# Nanobody swaps against a polymerase beta nucleotidyltransferase domain-containing protein

Target, from Gammaproteobacteria (possibly a single domain): MISVYGYGSYFKGSSQYKDIDILITHISTDYNSCLEVIALKKSIVNEIEGADVTILSCVAESEFNFIQQSRAILLSEFLQNTNNRILTELFDKVRGYKNITRHLNGTKTVG

Starting nanobody, numbered sequentially like the target: DVQLQASGGGSVQAGGSLRLSCVASQNISSFEFMGWYRQVPGSQRERVALIADTITDYAGSVEGRFTISRDNAKNSIYLQMNNLKPEDSAVYYCRAYLGTSYWGQGTQVTVSS

Computed backbone of the complex, before any changes:
């Protein structure tokens, strides 16, 4: 399983962000799984302007504990392999966060 | 075999600064993360700062005073320690992780009142 998280000011609705911060985590560390994760990073960087992508194995993340400390949000999961439909949904979800600032400006309380 | 060499420790007065260095025997971009830990005799090692690519994290007791950084060209990470306090006195160890942990020998930091 490969999981994609968003963190930092972009995903928290800030209008003043420098990068779109993304973390990829993966359970399997075999050669083919690592190649798939690297290809996923490349796809995100190519498709999302300003993306800053870090990769951690789930074992390394458990030592780092970054997801909890950064309050990262889960954007997508790839159970068996990556496919173009899930990638397109991921990119649409990431781009959709640019529109959240408009909704927050019209609402005083958003959960 | 991975070897980490920590240096830069010493004695300073409270409020002073030190910069620790850790040089790896191999390309540090191959590690999933690196970091600094510290240990006072009789206690467990505690995390001070971690770095993975551009992600950094700090223990609450050092946030705002310490800065971790890396230089891939020199195979090194650094810990800039500002506004040092007596409670920062410890042996500082660098760590690199890739499937298992590699630890450097420590460097002593002593902060006097």

All structures here are computed rather than measured, so every effect on binding is a prediction.

## Step 1: E32Q, I55S, L98Y

Q: Binder E32 hydrogen-bonds to target S57, binder I55 packs against target Y7, T54, F64 and F66, and binder L98 has no stable contact. How do these swaps compare with the template, the best design so far?

A: Predicted binding is weaker. No reliable pose emerges, so the cause is unclear.

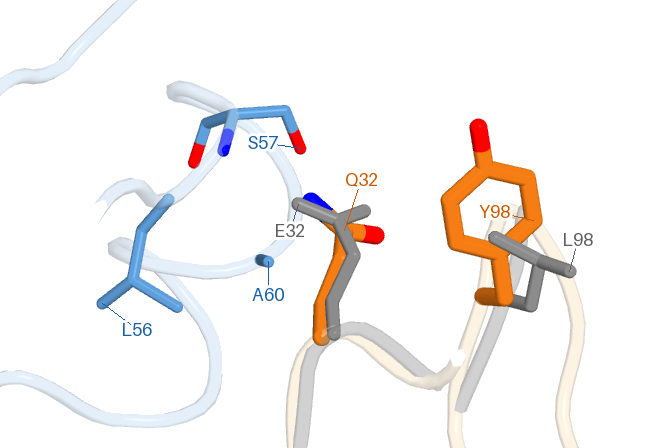
E32Q and L98Y overlaid on the earlier pose near target L56, S57 and A60, with old side chains gray, new ones orange and target residues blue. These views use one predicted model apiece and draw its polar contacts as dashes; some don't hold up in repeat predictions, and the text doesn't count them.

## Step 2: F33A, I55L, Y97F

Q: Binder F33 lies against target A60, E63 and F64, and binder Y97 against target A60. What if both change, along with binder I55?

A: The modelled interface deteriorates. Its geometry is too uncertain to single out a swap.

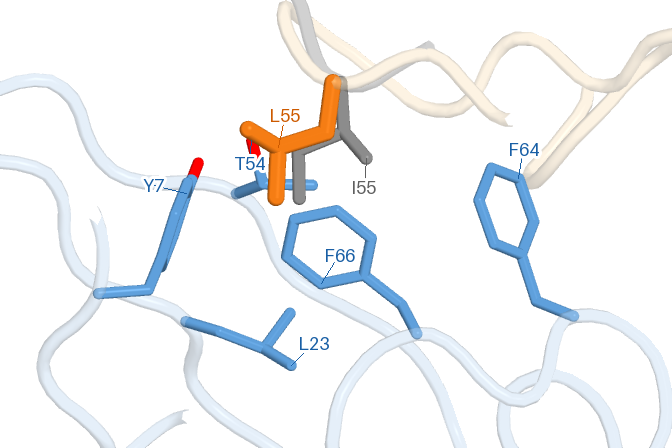
I55L overlaid on the earlier pose near target Y7, L23, T54, F64 and F66.

## Step 3: F33W, L50M, D53E

Q: Binder F33 and L50 both touch target F64, while binder D53 touches target T54. What do larger or longer side chains do?

A: They are expected to reduce affinity. Crowding is possible, but no dependable pose confirms it.

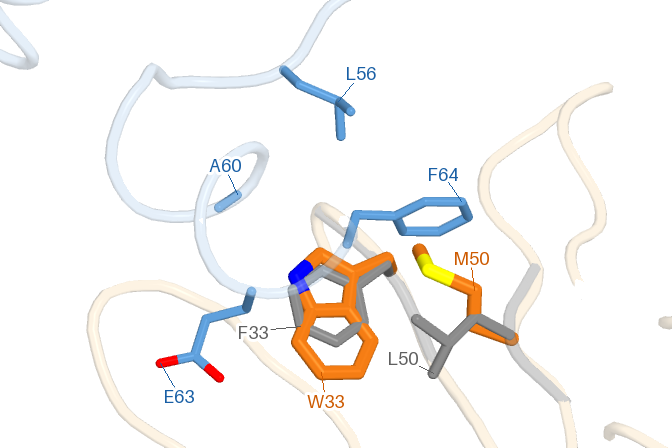
F33W and L50M overlaid on the earlier pose near target L56, A60, E63 and F64.

## Step 4: E32K, F33L, R95Y

Q: Binder E32 and F33 share target A60, and binder R95 forms a salt bridge with target E63. How does swapping all three fare?

A: It brings a predicted loss, with the binder's placement unresolved. Tyrosine cannot keep that salt bridge, which may contribute.

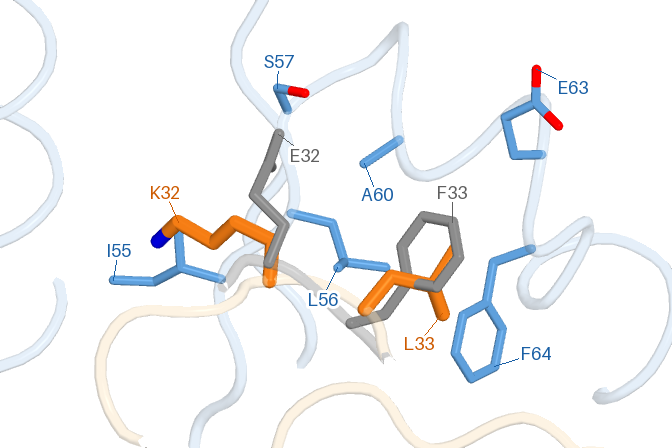
F33L and E32K overlaid on the earlier pose near target I55, L56, S57, A60, E63 and F64.

## Step 5: Y97F

Q: Binder Y97, in CDR3, rests on target A60. What does removing its hydroxyl do?

A: The modelled interface improves, and this becomes the template. Binder F97 covers target V59, A60 and E63, probably because a nonpolar ring settles more easily against this helix.

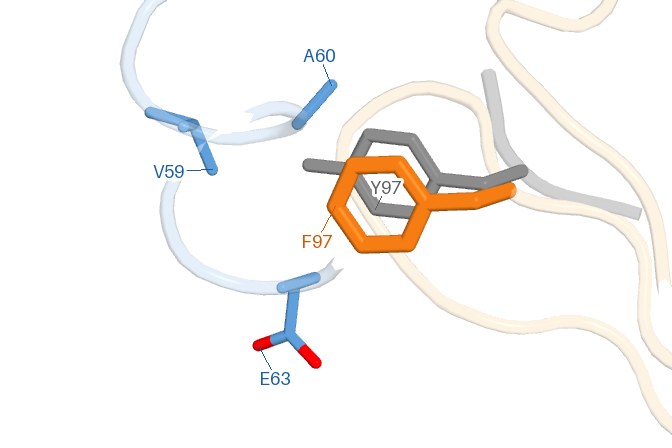
Y97F beside target V59, A60 and E63.

## Step 6: F33P, I55L, D57H

Q: Binder F33 and I55 pack against target F64, while binder D57 only grazes target F64 and Q69. What follows from these swaps?

A: Predicted binding is much weaker, without a trustworthy pose. Proline may distort CDR1, though its effect is not isolated.

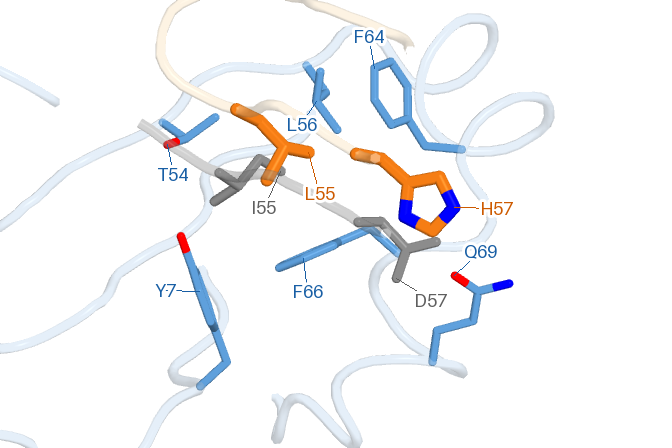
I55L and D57H near target Y7, T54, L56, F64, F66 and Q69.

## Step 7: F97R

Q: Binder F97 covers target V59, A60 and E63. How does arginine compare?

A: The predicted loss is large, and no clear pose remains. Despite the nearby acid, this spot seems to prefer a nonpolar ring.

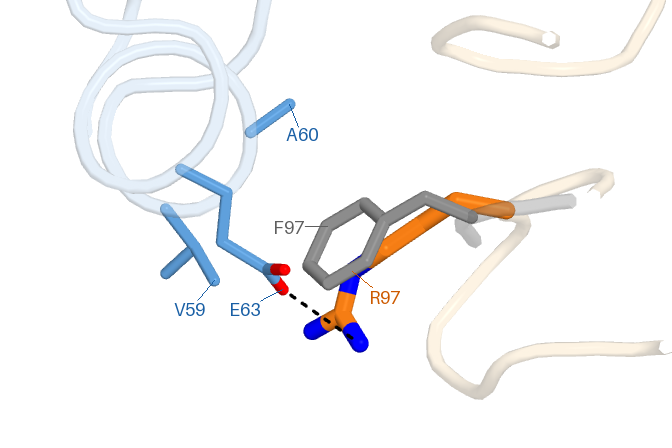
F97R near target V59, A60 and E63.

## Step 8: T54Y, T56F, F97R

Q: Binder T54 hydrogen-bonds to target D52, binder T56 brushes target F66, and binder F97 sits on target A60. What do two aromatics and an arginine do?

A: They are expected to reduce affinity sharply, and the pose is uncertain. F97R alone gave a large predicted loss, so little can be inferred about the aromatics.

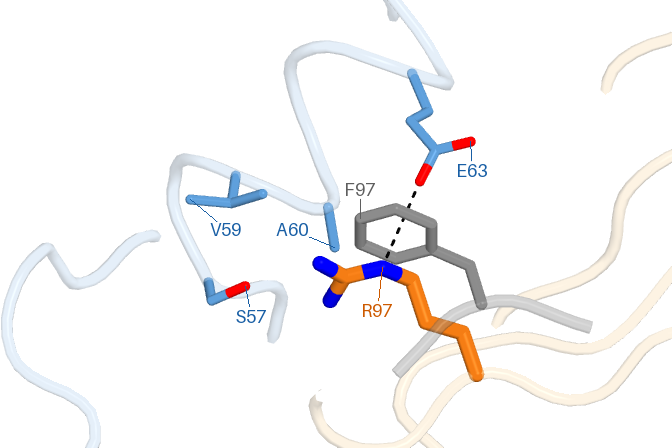
F97R near target S57, V59, A60 and E63.

## Step 9: F33A, T54K, D57R

Q: Binder F33 touches target A60, E63 and F64, binder T54 bonds to target D52, and binder D57 skims target F64 and Q69. What happens with a smaller residue and two positive charges?

A: Predicted binding is stronger, and all three swaps enter the template. Binder K54 forms salt bridges with target D21 and D52. Binder R57 hydrogen-bonds to the target E63 backbone, and binder A33 touches only target F64.

Framework residues Y37 and R47 of the binder now engage target E63. The added charges plausibly suit this acidic surface, and alanine may make room, but no swap earns individual credit.

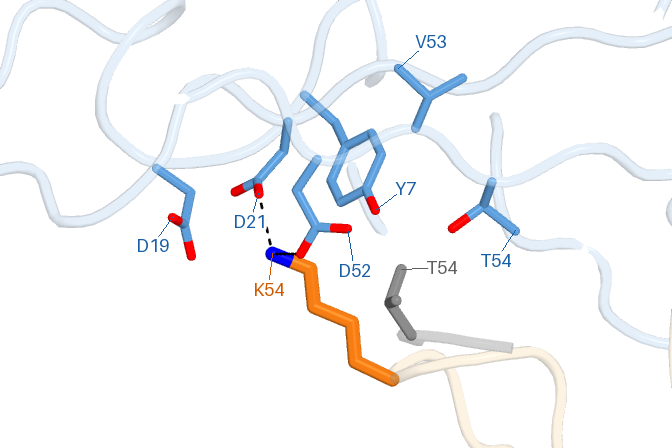
T54K near target Y7, D19, D21, D52, V53 and T54.

## Step 10: E32Y, A33M, I55W

Q: Binder E32 now hydrogen-bonds to target H26 and S57, binder A33 touches target F64, and binder I55 meets target T54, F64 and F66. What does added bulk do?

A: The modelled interface deteriorates markedly. Binder M33 and W55 reach more target residues, but binder Y32 finds no lasting partner and binder R47 loses its salt bridge to target E63. The extra packing apparently fails to replace those polar bonds.

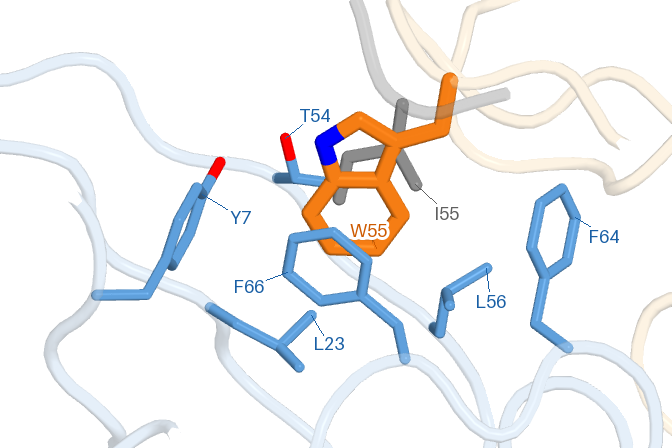
I55W near target Y7, L23, T54, L56, F64 and F66.

## Step 11: S29L

Q: Binder S29, in CDR1, makes no consistent target contact. Does leucine change anything?

A: It is expected to reduce affinity. Binder L29 also stays clear of the target, and binder R47 gains a bond to the target E63 backbone, so the contacts do not explain the result.

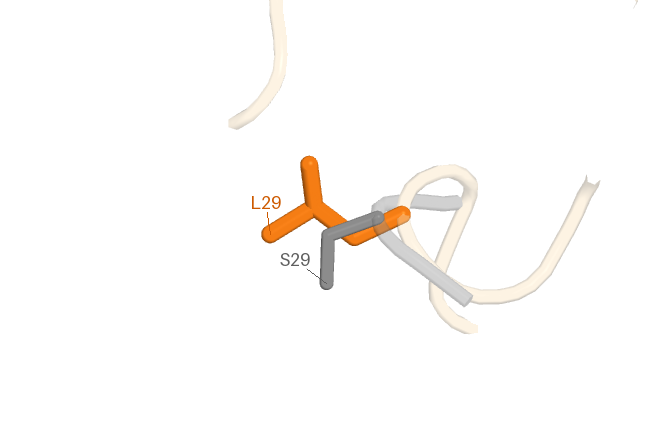
S29L, with no target residue close enough to draw.

## Step 12: L50N

Q: Binder L50, in CDR2, lies against target E63 and F64. How does a polar residue fare?

A: Predicted binding is far weaker. The pose shifts, binder N50 meets target F64 and F66, and binder Y37 and R47 lose their bonds to target E63. Leucine's nonpolar shape probably helps hold that arrangement.

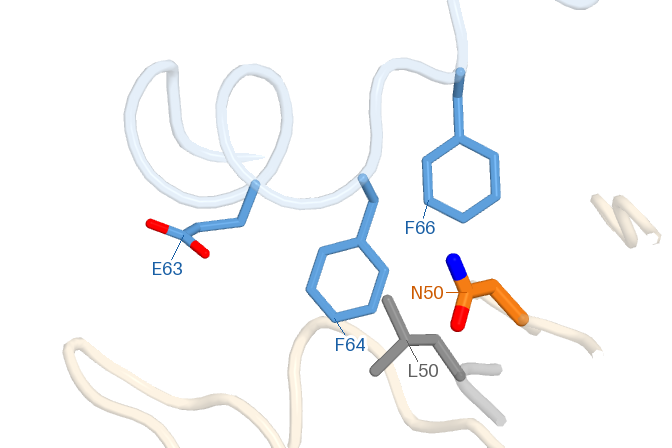
L50N near target E63, F64 and F66.

## Step 13: E32R, I51V, A52G

Q: Binder E32 bonds to target H26 and S57, binder A52 packs against target F64, and binder I51 scarcely reaches it. What do a charge reversal and two trims do?

A: A large predicted loss follows. With no credible pose, their effects cannot be separated.

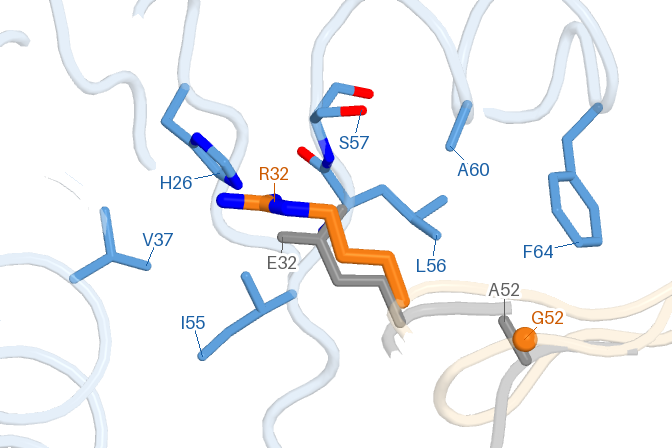
E32R and A52G overlaid on the earlier pose near target H26, V37, I55, L56, S57, A60 and F64.

## Step 14: S29L, E32M, T56I

Q: Binder E32 bonds to target H26 and S57, while binder S29 and T56 lack stable contacts. What if all three become hydrophobic?

A: The combination is expected to enhance affinity and becomes the template. The pose shifts: binder M32 packs against target C34, I38 and I55, and binder F31 reaches target I38. Binder L29 and I56 make no regular contact. Methionine on this nonpolar patch is a plausible explanation, but it is not tested alone.

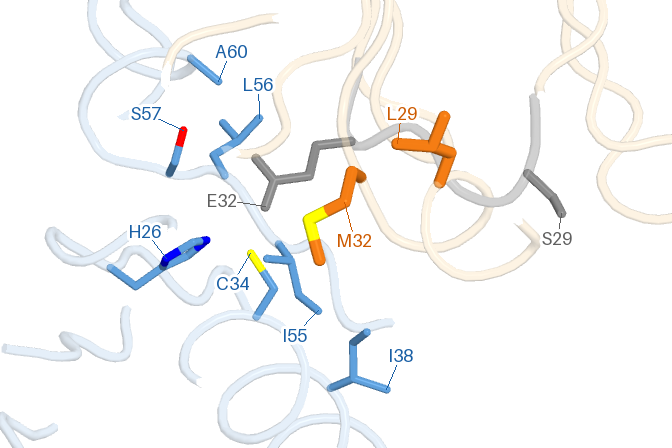
E32M and S29L with target H26, C34, I38, I55, L56, S57 and A60.

## Step 15: L50F, K54R, R57K

Q: Binder L50 touches target E63 and F64, binder K54 pairs with target D52, and binder R57 bonds to the target E63 backbone. Are chemically similar residues interchangeable here?

A: Together they make predicted binding much weaker. Binder R54 pairs with target D19 and D52, but binder K57 loses the backbone bond. Binder F50 meets target L56 and F64, while binder A52 and I55 leave that phenylalanine. Shape seems to matter alongside charge.

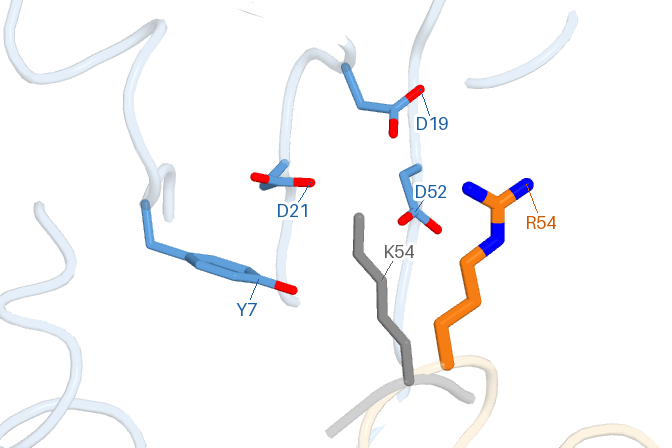
K54R near target Y7, D19, D21 and D52.

## Step 16: I55A

Q: Binder I55 packs against target T54, F64 and F66. What does shortening it do?

A: Predicted binding is essentially unchanged, and the template keeps isoleucine. Binder A55 still touches both target phenylalanines, suggesting that the extra bulk adds little.

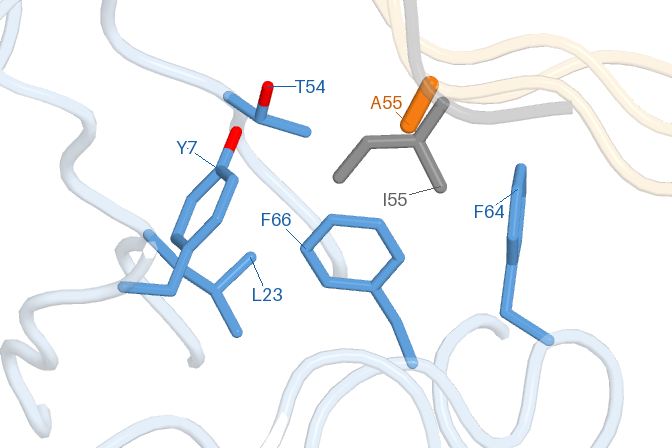
I55A near target Y7, L23, T54, F64 and F66.

## Step 17: A33L

Q: Binder A33 touches only target F64. How does leucine compare?

A: The modelled interface deteriorates sharply. Binder L33 reaches target A60, E63 and F64, but the pose shifts and binder Y37, R57 and R95 lose their bonds to target E63. In this template, bulk probably displaces that network.

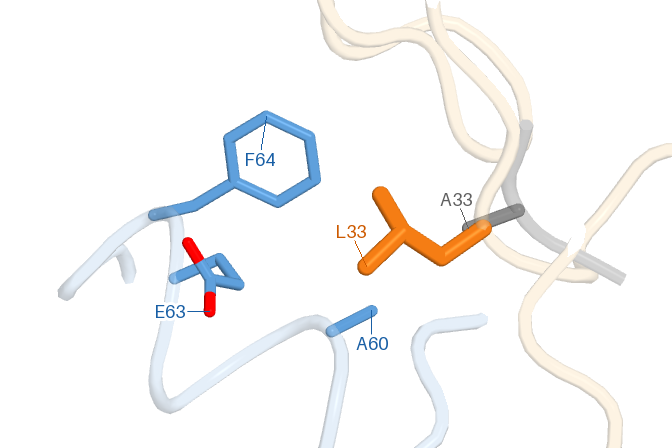
A33L near target A60, E63 and F64, with the old binder overlaid on the new pose.

## The resulting design

The best design overall comes from step 14 and carries S29L, E32M, F33A, T54K, T56I, D57R and Y97F. Its interface is modelled with confidence, and predicted binding is far stronger than at the start.

Final sequence: DVQLQASGGGSVQAGGSLRLSCVASQNILSFMAMGWYRQVPGSQRERVALIADKIIRYAGSVEGRFTISRDNAKNSIYLQMNNLKPEDSAVYYCRAFLGTSYWGQGTQVTVSS

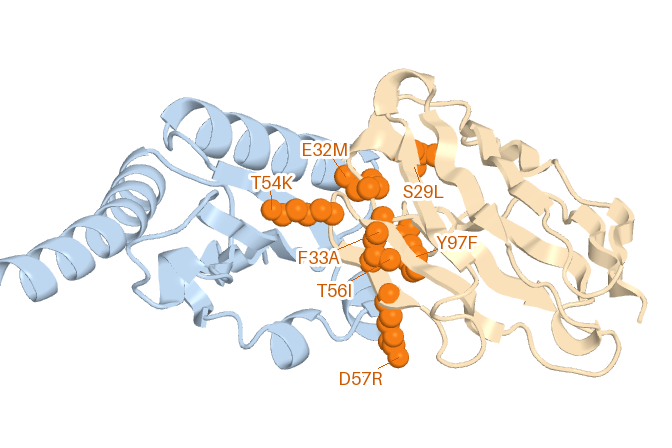
The final complex, with the target pale blue, the binder pale orange and changed side chains as orange spheres.

## What this target wants

The predictions favor surrounding target E63 with polar partners: salt bridges from binder R47 and R95, and hydrogen bonds from binder Y37 and R57. Beside it, target F64 suits compact nonpolar packing from binder A33, L50, A52 and either isoleucine or alanine at 55.

Binder position 97 favors phenylalanine against target V59 and A60. The best model also places hydrophobic binder I28, F31 and M32 around target I38, pairs binder K54 with target D52, and pairs binder D53 with target K41.

The predictions argue against arginine at binder 97, asparagine at 50, and bulk at 33 once the network around target E63 has formed. Extra contacts are a poor trade when they cost those bonds.